Q: The target is the arginine repressor: MSNGPITRTVRQALILDLLEQNQVSSQMQLSELLKQRGVDITQGTLSRDLDELGAKKIRPNGGRAFYAVGTSEDAASSTTAGTREKLRKMLDDLLVSVDHSGNIAVLRTPPAGAPFLASFIDRVGMDEVVGTIAGDDTVFVLARDPMTGKELGEFLSQRRTSL

The starting minibinder is: GLSREELLRLLRVLMMQIYAFALEYGDDDLEEAARRVLRHMNAIEAAGKEPTNADLDEFLSFADEVLREHPDSEEFRRIFSDLKETIAKLQQ

This is the structural model for those sequences.
Amino acid sequence: MSNGPITRTVRQALILDLLEQNQVSSQMQLSELLKQRGVDITQGTLSRDLDELGAKKIRPNGGRAFYAVGTSEDAASSTTAGTREKLRKMLDDLLVSVDHSGNIAVLRTPPAGAPFLASFIDRVGMDEVVGTIAGDDTVFVLARDPMTGKELGEFLSQRRTSL
Amino acid sequence: GLSREELLRLLRVLMMQIYAFALEYGDDDLEEAARRVLRHMNAIEAAGKEPTNADLDEFLSFADEVLREHPDSEEFRRIFSDLKETIAKLQQ
Repeated sequence: MSNGPITRTVRQALILDLLEQNQVSSQMQLSELLKQRGVDITQGTLSRDLDELGAKKIRPNGGRAFYAVGTSEDAASSTTAGTREKLRKMLDDLLVSVDHSGNIAVLRTPPAGAPFLASFIDRVGMDEVVGTIAGDDTVFVLARDPMTGKELGEFLSQRRTSL
Repeated sequence: GLSREELLRLLRVLMMQIYAFALEYGDDDLEEAARRVLRHMNAIEAAGKEPTNADLDEFLSFADEVLREHPDSEEFRRIFSDLKETIAKLQQ
């Protein structure tokens, strides 16, 4: 099955986003959600993605099992997942538009927003990001090879499109 | 002293600091209120308008709510103090 036009990194980020926003109880359910986003991958690829992400089924309070990354307690208090959720909210609130050039994703914000958005991107510590430079309303985010600025920009934009 | 344009710029920076503080340290209700207030400020800017005195009162009221929820934060007390001064100058 084709991996489509997106990279493994962008695909796995989408999977994390879907797991955070939905109580996903099966790989079939996750596959359906991915197809709704235009991503059609094999079960084997999806299973490897979940394993690489450290996703596990949890059953909080003895209820229905669903996939999560980390424990619910760890995710809420101190983990990368908690910091990534705050970045998503900040992107929803501050990301006006996305463009790109080469390895750079170019993010636009309302006036005075860029330093705050860039700071949160830096704090997440994404392996895909070499670094950021912020002006007043513009953030350059340098993508690490082989990820392009276009792919990084699509990844960041997809985090806010889950309305 | 600062010009009106400079005061409006400082207002935006201070409101962004309050939003970032509430997103980082606030509970879910405070965080959602911060996001709503930020969207309101951004909508005023996008329309090419200045905040009205009622808008400025709303911003200060929200900052006061953040201070009440975090009374021991020296960081936020400074932000709040600067915001009160800035809004007072804008309302003159």

Where do they meet?

A: Binder helices 1 and 2 cover a hydrophobic patch formed by the target's Met90, Leu94, Phe116 and Phe120, beside its Pro110 to Ala112 loop. Charged target residues surround it: Lys86, Lys89, Asp92, Asp93, Arg123 and Asp136. Every structure and outcome here is a computed prediction, not a measurement. Each mutant is built on and compared with the reference, the best design so far.

Q: Binder Arg12 rests on target Pro111 and Ala112, while binder Glu24 has a salt bridge to target Arg123 and a backbone hydrogen bond with Lys86. Would binding suffer with R12M and E24L?

A: Yes, predicted binding suffers. No reliable pose emerges, so lost charge pairing is only a possible cause.

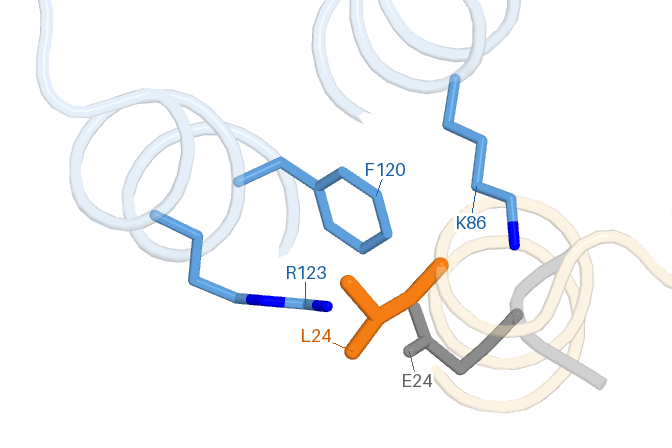
E24L beside target Lys86, Phe120 and Arg123, with the old side chain gray, the new one orange and target residues blue. The close-ups each come from a single predicted structure, whose polar contacts are dashed; a bond that most other predictions lack is treated as absent in the text.

Q: Binder Tyr19 lies against target Met90 and hydrogen-bonds to Asp93, and binder Glu31 pairs with target Lys89. Is Y19W with E31D favourable?

A: No, it is predicted to be unfavourable, and its placement is uncertain. Tryptophan may be too bulky, or aspartate too short to reach the lysine.

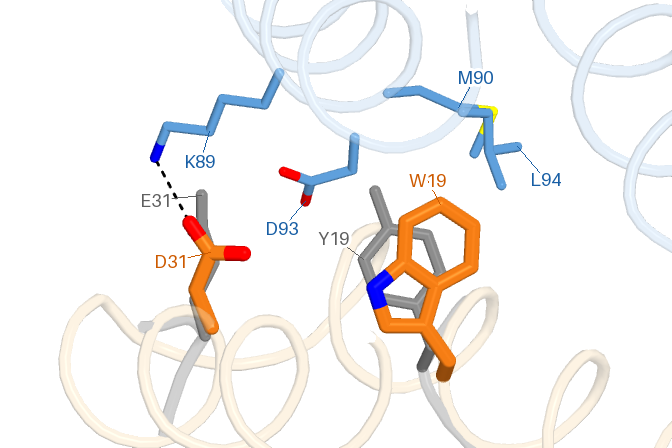
Y19W and E31D with target Lys89, Met90, Asp93 and Leu94.

Q: On binder helix 2, Arg35 forms salt bridges with target Asp92 and Asp93, while Leu38 grazes target Asp93 and Leu94. Do R35L and L38S make a better or worse binder?

A: A far worse one in the prediction, with no dependable pose. Removing the positive charge facing two aspartates probably hurts, though serine may contribute.

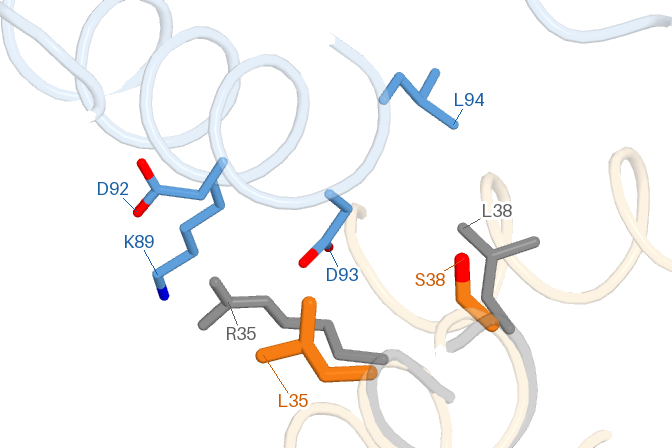
R35L and L38S with target Lys89, Asp92, Asp93 and Leu94.

Q: Met16, on binder helix 1, sits against target Leu94, Gly113 and Phe116. How does M16F look?

A: Very promising: modelled binding improves greatly, and this becomes the reference. Phe16 keeps those partners and adds target Ala112, although binder Ala20 eases away from target Phe116. The broad, rigid ring probably fills this hydrophobic space more fully than methionine.

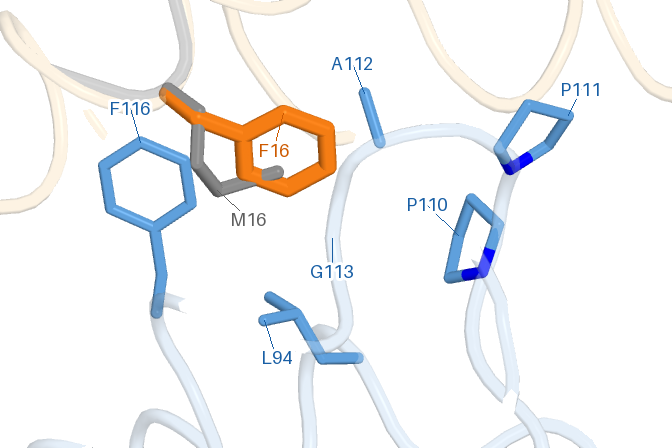
M16F among target Leu94, Ala112, Gly113 and Phe116.

Q: Binder Tyr19 now also touches target Leu94, and binder Glu24 still pairs with target Arg123. Is Y19M with E24L a gain, a loss or neutral?

A: A large predicted loss. The binder shifts, its Met19 only brushing target Phe116 and its Leu24 leaning on target Arg123. Neither side chain can supply the old polar bonds, which may explain the drop.

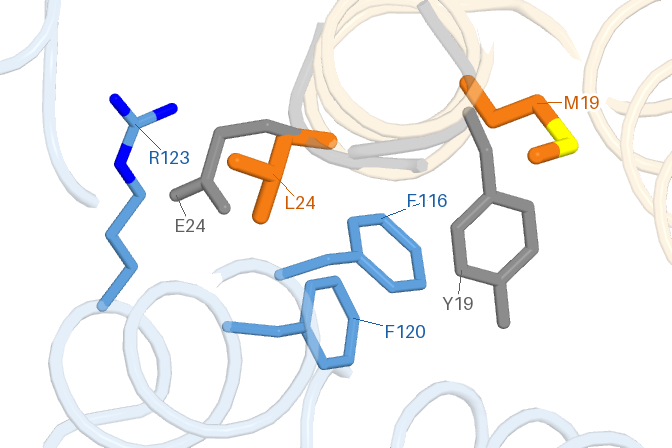
Y19M and E24L with target Phe116, Phe120 and Arg123.

Q: Would binding suffer if E24Q neutralised that same glutamate and E45A shortened binder Glu45, which rests on target Pro111?

A: Yes, it is expected to weaken. In the altered pose neither new residue holds a lasting contact, and binder Leu23 leaves target Lys89 and Met90. The glutamates may help secure opposite ends of the interface.

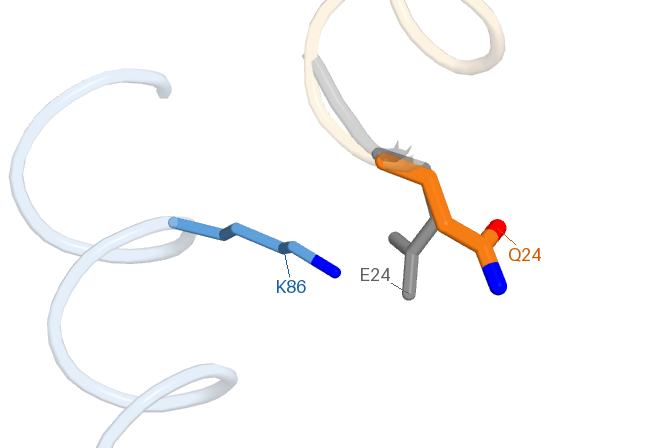
E24Q with target Lys86.

Q: Binder Arg9 forms a salt bridge with target Asp136, and binder Ala20 scarcely reaches target Phe116. Are R9H and A20T favourable?

A: Yes, the prediction is favourable, and both join Phe16 in the reference. His9 hydrogen-bonds to target Asp136 and nestles against Ala112, while Thr20 meets target Phe116. Closer packing seems to help, but the credit cannot be divided.

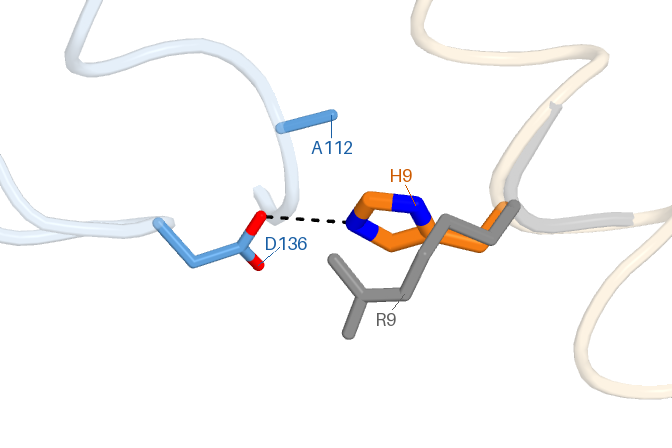
R9H with target Ala112 and Asp136.

Q: Binder Arg35 lies along target Lys89 and pairs with Asp93, and binder Glu45 still touches target Pro111. Is the binder better or worse with R35I and E45V?

A: Far worse, as modelled. Ile35 merely skims target Met90, and Val45 target Pro111. The binder moves, and its Tyr19 loses the hydrogen bond to target Asp93. Losing both polar links to that aspartate is a likely cause.

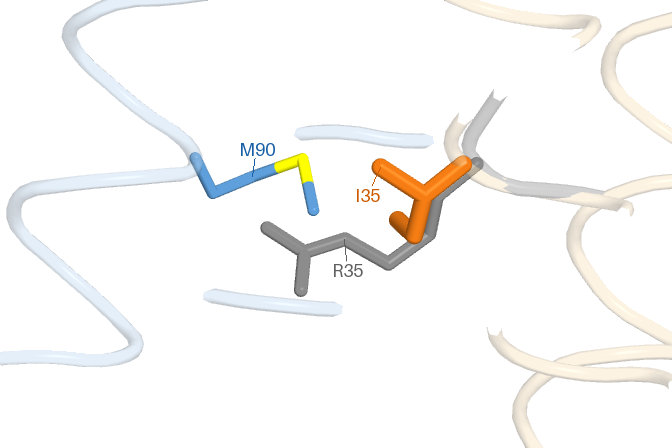
R35I with target Met90.

Q: Phe80, on binder helix 4, has no consistent contact with the target. How does F80H look?

A: Unremarkable, with predicted binding about the same, so the reference stays. Histidine makes no lasting contact either, presumably because the position lies outside the interface.

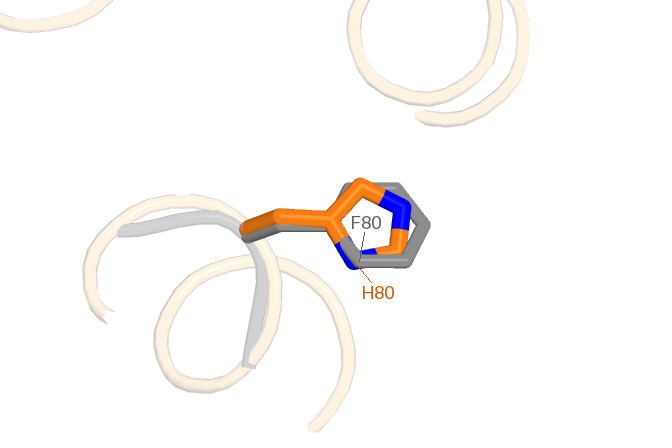
F80H, with no target residue near enough to draw.

Q: Is R35M alone, replacing the binder arginine paired with target Asp93, a gain, a loss or neutral?

A: A large computed loss. Met35 touches target Asp93 and Leu94 in a shifted pose, but forms no salt bridge. This single replacement suggests that a long side chain is not enough without the charge, consistent with the leucine and isoleucine mutants.

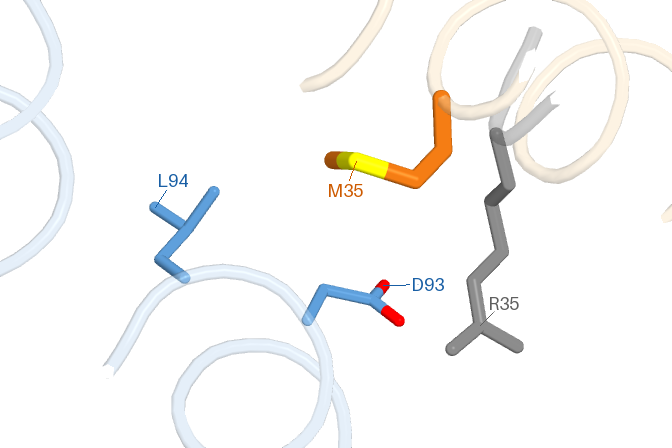
R35M with target Asp93 and Leu94.

Q: Target Asp93 also takes a hydrogen bond from binder Tyr19 and a salt bridge from binder Arg39. Would binding suffer with Y19I and R39V?

A: Yes, severely, by prediction. Ile19 settles on target Phe116, Val39 offers Asp93 only packing, and the repositioned binder loses its Glu31 bridge to target Lys89. Nonpolar groups probably compensate poorly for the aspartate's lost partners.

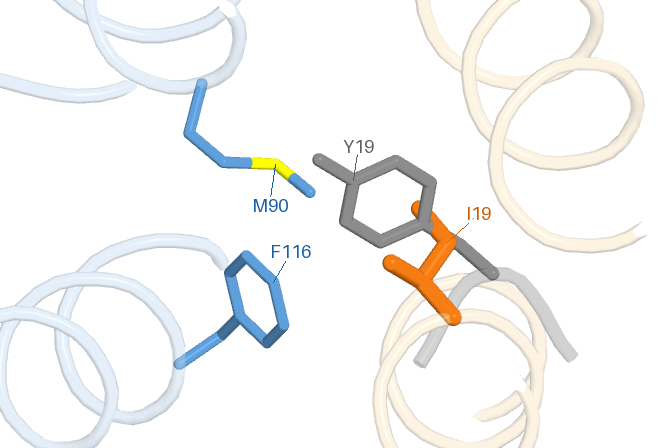
Y19I with target Met90 and Phe116.

Q: Y19F removes the hydroxyl facing target Asp93, and E31Y replaces the glutamate paired with target Lys89. Is that combination favourable?

A: No, it is modelled as unfavourable. The pose changes: Phe19 moves onto target Phe116, while Tyr31 contacts target Met90 and hydrogen-bonds to the Lys86 backbone. Binder Arg35 ends up near the like charge of target Lys89. The hydroxyl may help position the binder, though no mutant tests it alone.

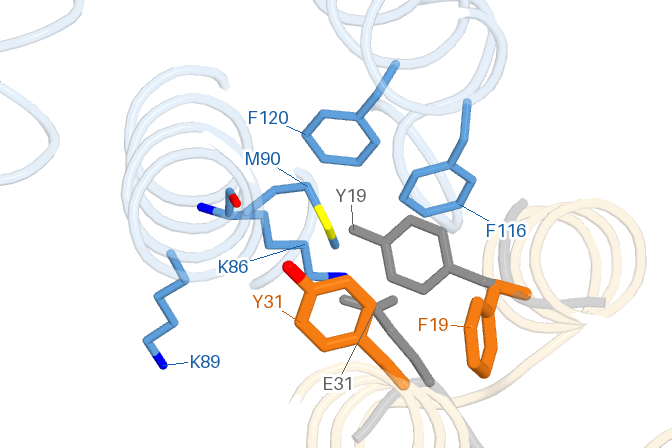
Y19F and E31Y with target Lys86, Lys89, Met90 and Phe116.

Q: Binder Glu24 pairs with target Arg123, and binder Leu38 just reaches target Leu94. Do E24M and L38I give a better or worse binder?

A: A better one, by prediction, and it becomes the reference. Met24 lies against target Phe120 and Arg123, and Ile38 against target Asp93. As the binder resettles, its Leu23 and Glu31 gain polar links to target Lys86, and its Asn42 hydrogen-bonds to the backbone of target Asp93.

These gains may outweigh the lost salt bridge. Leucine and glutamine at position 24 came with different companions, so methionine's own share is unclear.

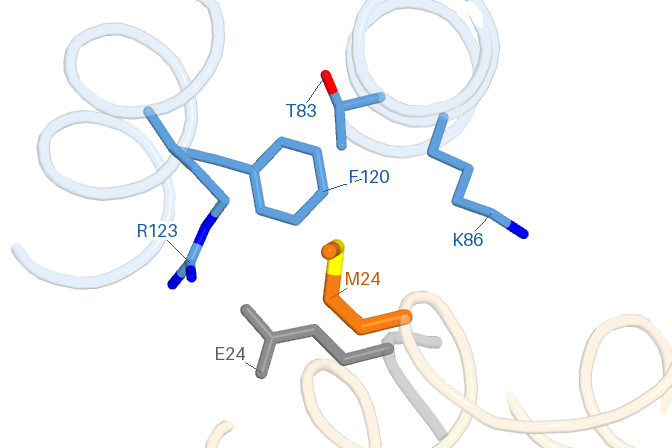
E24M with target Lys86, Phe120 and Arg123.

Q: Binder Phe16 sits among target Leu94, Ala112, Gly113 and Phe116, and binder Arg39 pairs with target Asp93. How do F16R and R39E look?

A: Very poor: predicted binding deteriorates sharply, leaving no trustworthy pose. Plausibly, arginine brings charge into a hydrophobic space while glutamate repels the aspartate.

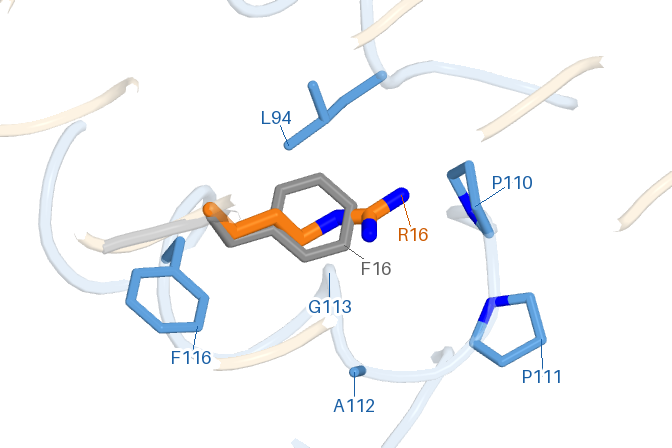
F16R among target Leu94, Ala112, Gly113 and Phe116.

Q: Binder Leu23 contacts target Lys86, Lys89 and Met90. Is L23I a gain, a loss or neutral when R39L also replaces the arginine facing target Asp93?

A: A large modelled loss. Ile23 shifts to target Phe116 and Phe120, Leu39 touches Asp93 without charge pairing, and binder Tyr19 loses its hold on that aspartate. The missing charge or isoleucine's different branching could be responsible.

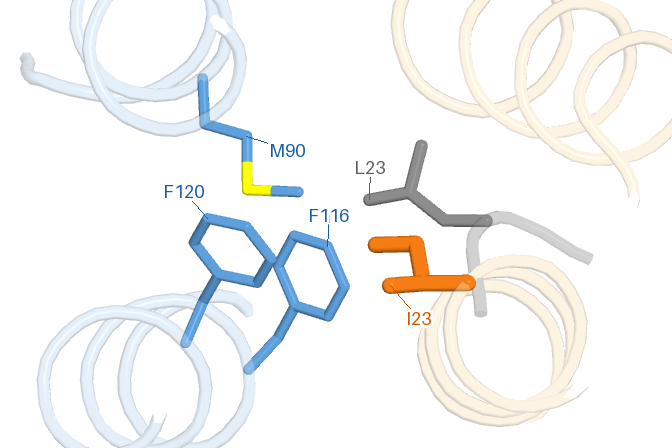
L23I with target Met90, Phe116 and Phe120.

Q: Binder Val13 lightly touches target Ala112 and Phe116, and binder Gln17 rests on the same ring. Would binding suffer with V13M and Q17I?

A: Yes, computed binding suffers greatly. Both positions keep their contacts, which leaves the drop largely unexplained. Elsewhere, binder Tyr19, Leu23 and Met24 lose packing against target Asp93, Met90 and Phe120 respectively, hinting at an indirect disturbance.

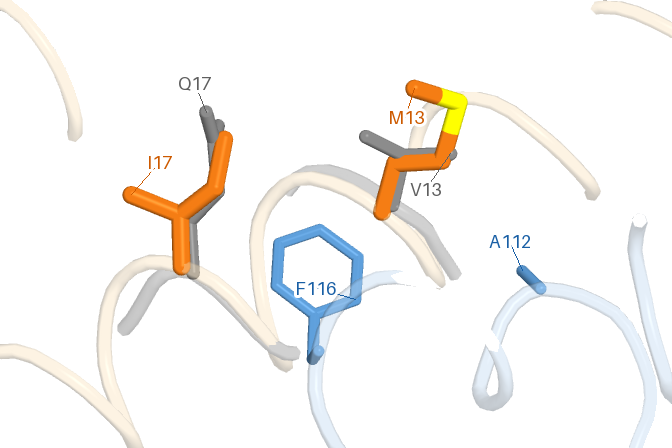
V13M and Q17I with target Ala112 and Phe116.

Q: Which design comes out best overall?

A: The one carrying R9H, M16F, A20T, E24M and L38I. It has a confidently modelled interface and is predicted to bind far better than the start.

Its sequence is: GLSREELLHLLRVLMFQIYTFALMYGDDDLEEAARRVIRHMNAIEAAGKEPTNADLDEFLSFADEVLREHPDSEEFRRIFSDLKETIAKLQQ

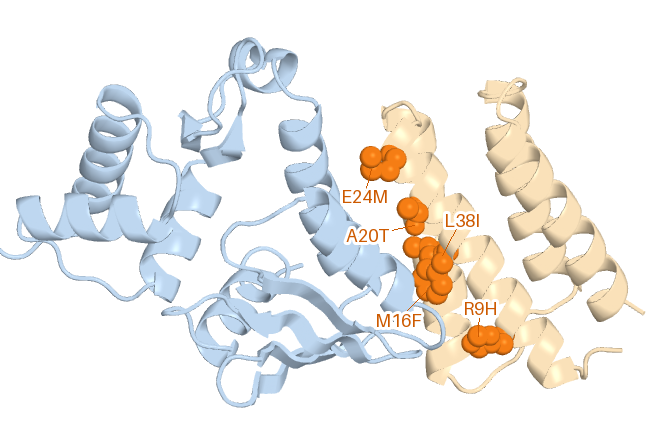
The whole final complex, with the target pale blue, the binder pale orange and side chains that differ from the start as orange spheres.

Q: What does this target want from a binder?

A: On binder helix 1, the predictions favour an aromatic ring at position 16, against target Leu94 and Phe116. That is the only gain traced to a single replacement. They also favour keeping Tyr19 for its hydrogen bond to target Asp93, and Leu23 against target Met90. His9 by target Asp136, and Thr20 and Met24, both finally on target Phe120, have support only from paired replacements, as does Ile38.

On helix 2, they favour complementary charges: Arg35, most clearly, and Arg39 facing target Asp93, with Glu31 facing target Lys86 and Lys89. They disfavour swapping that aspartate's polar partners for hydrophobic ones and, on paired evidence, placing a charge at binder position 16, an acid at 39, or methionine and isoleucine at 13 and 17.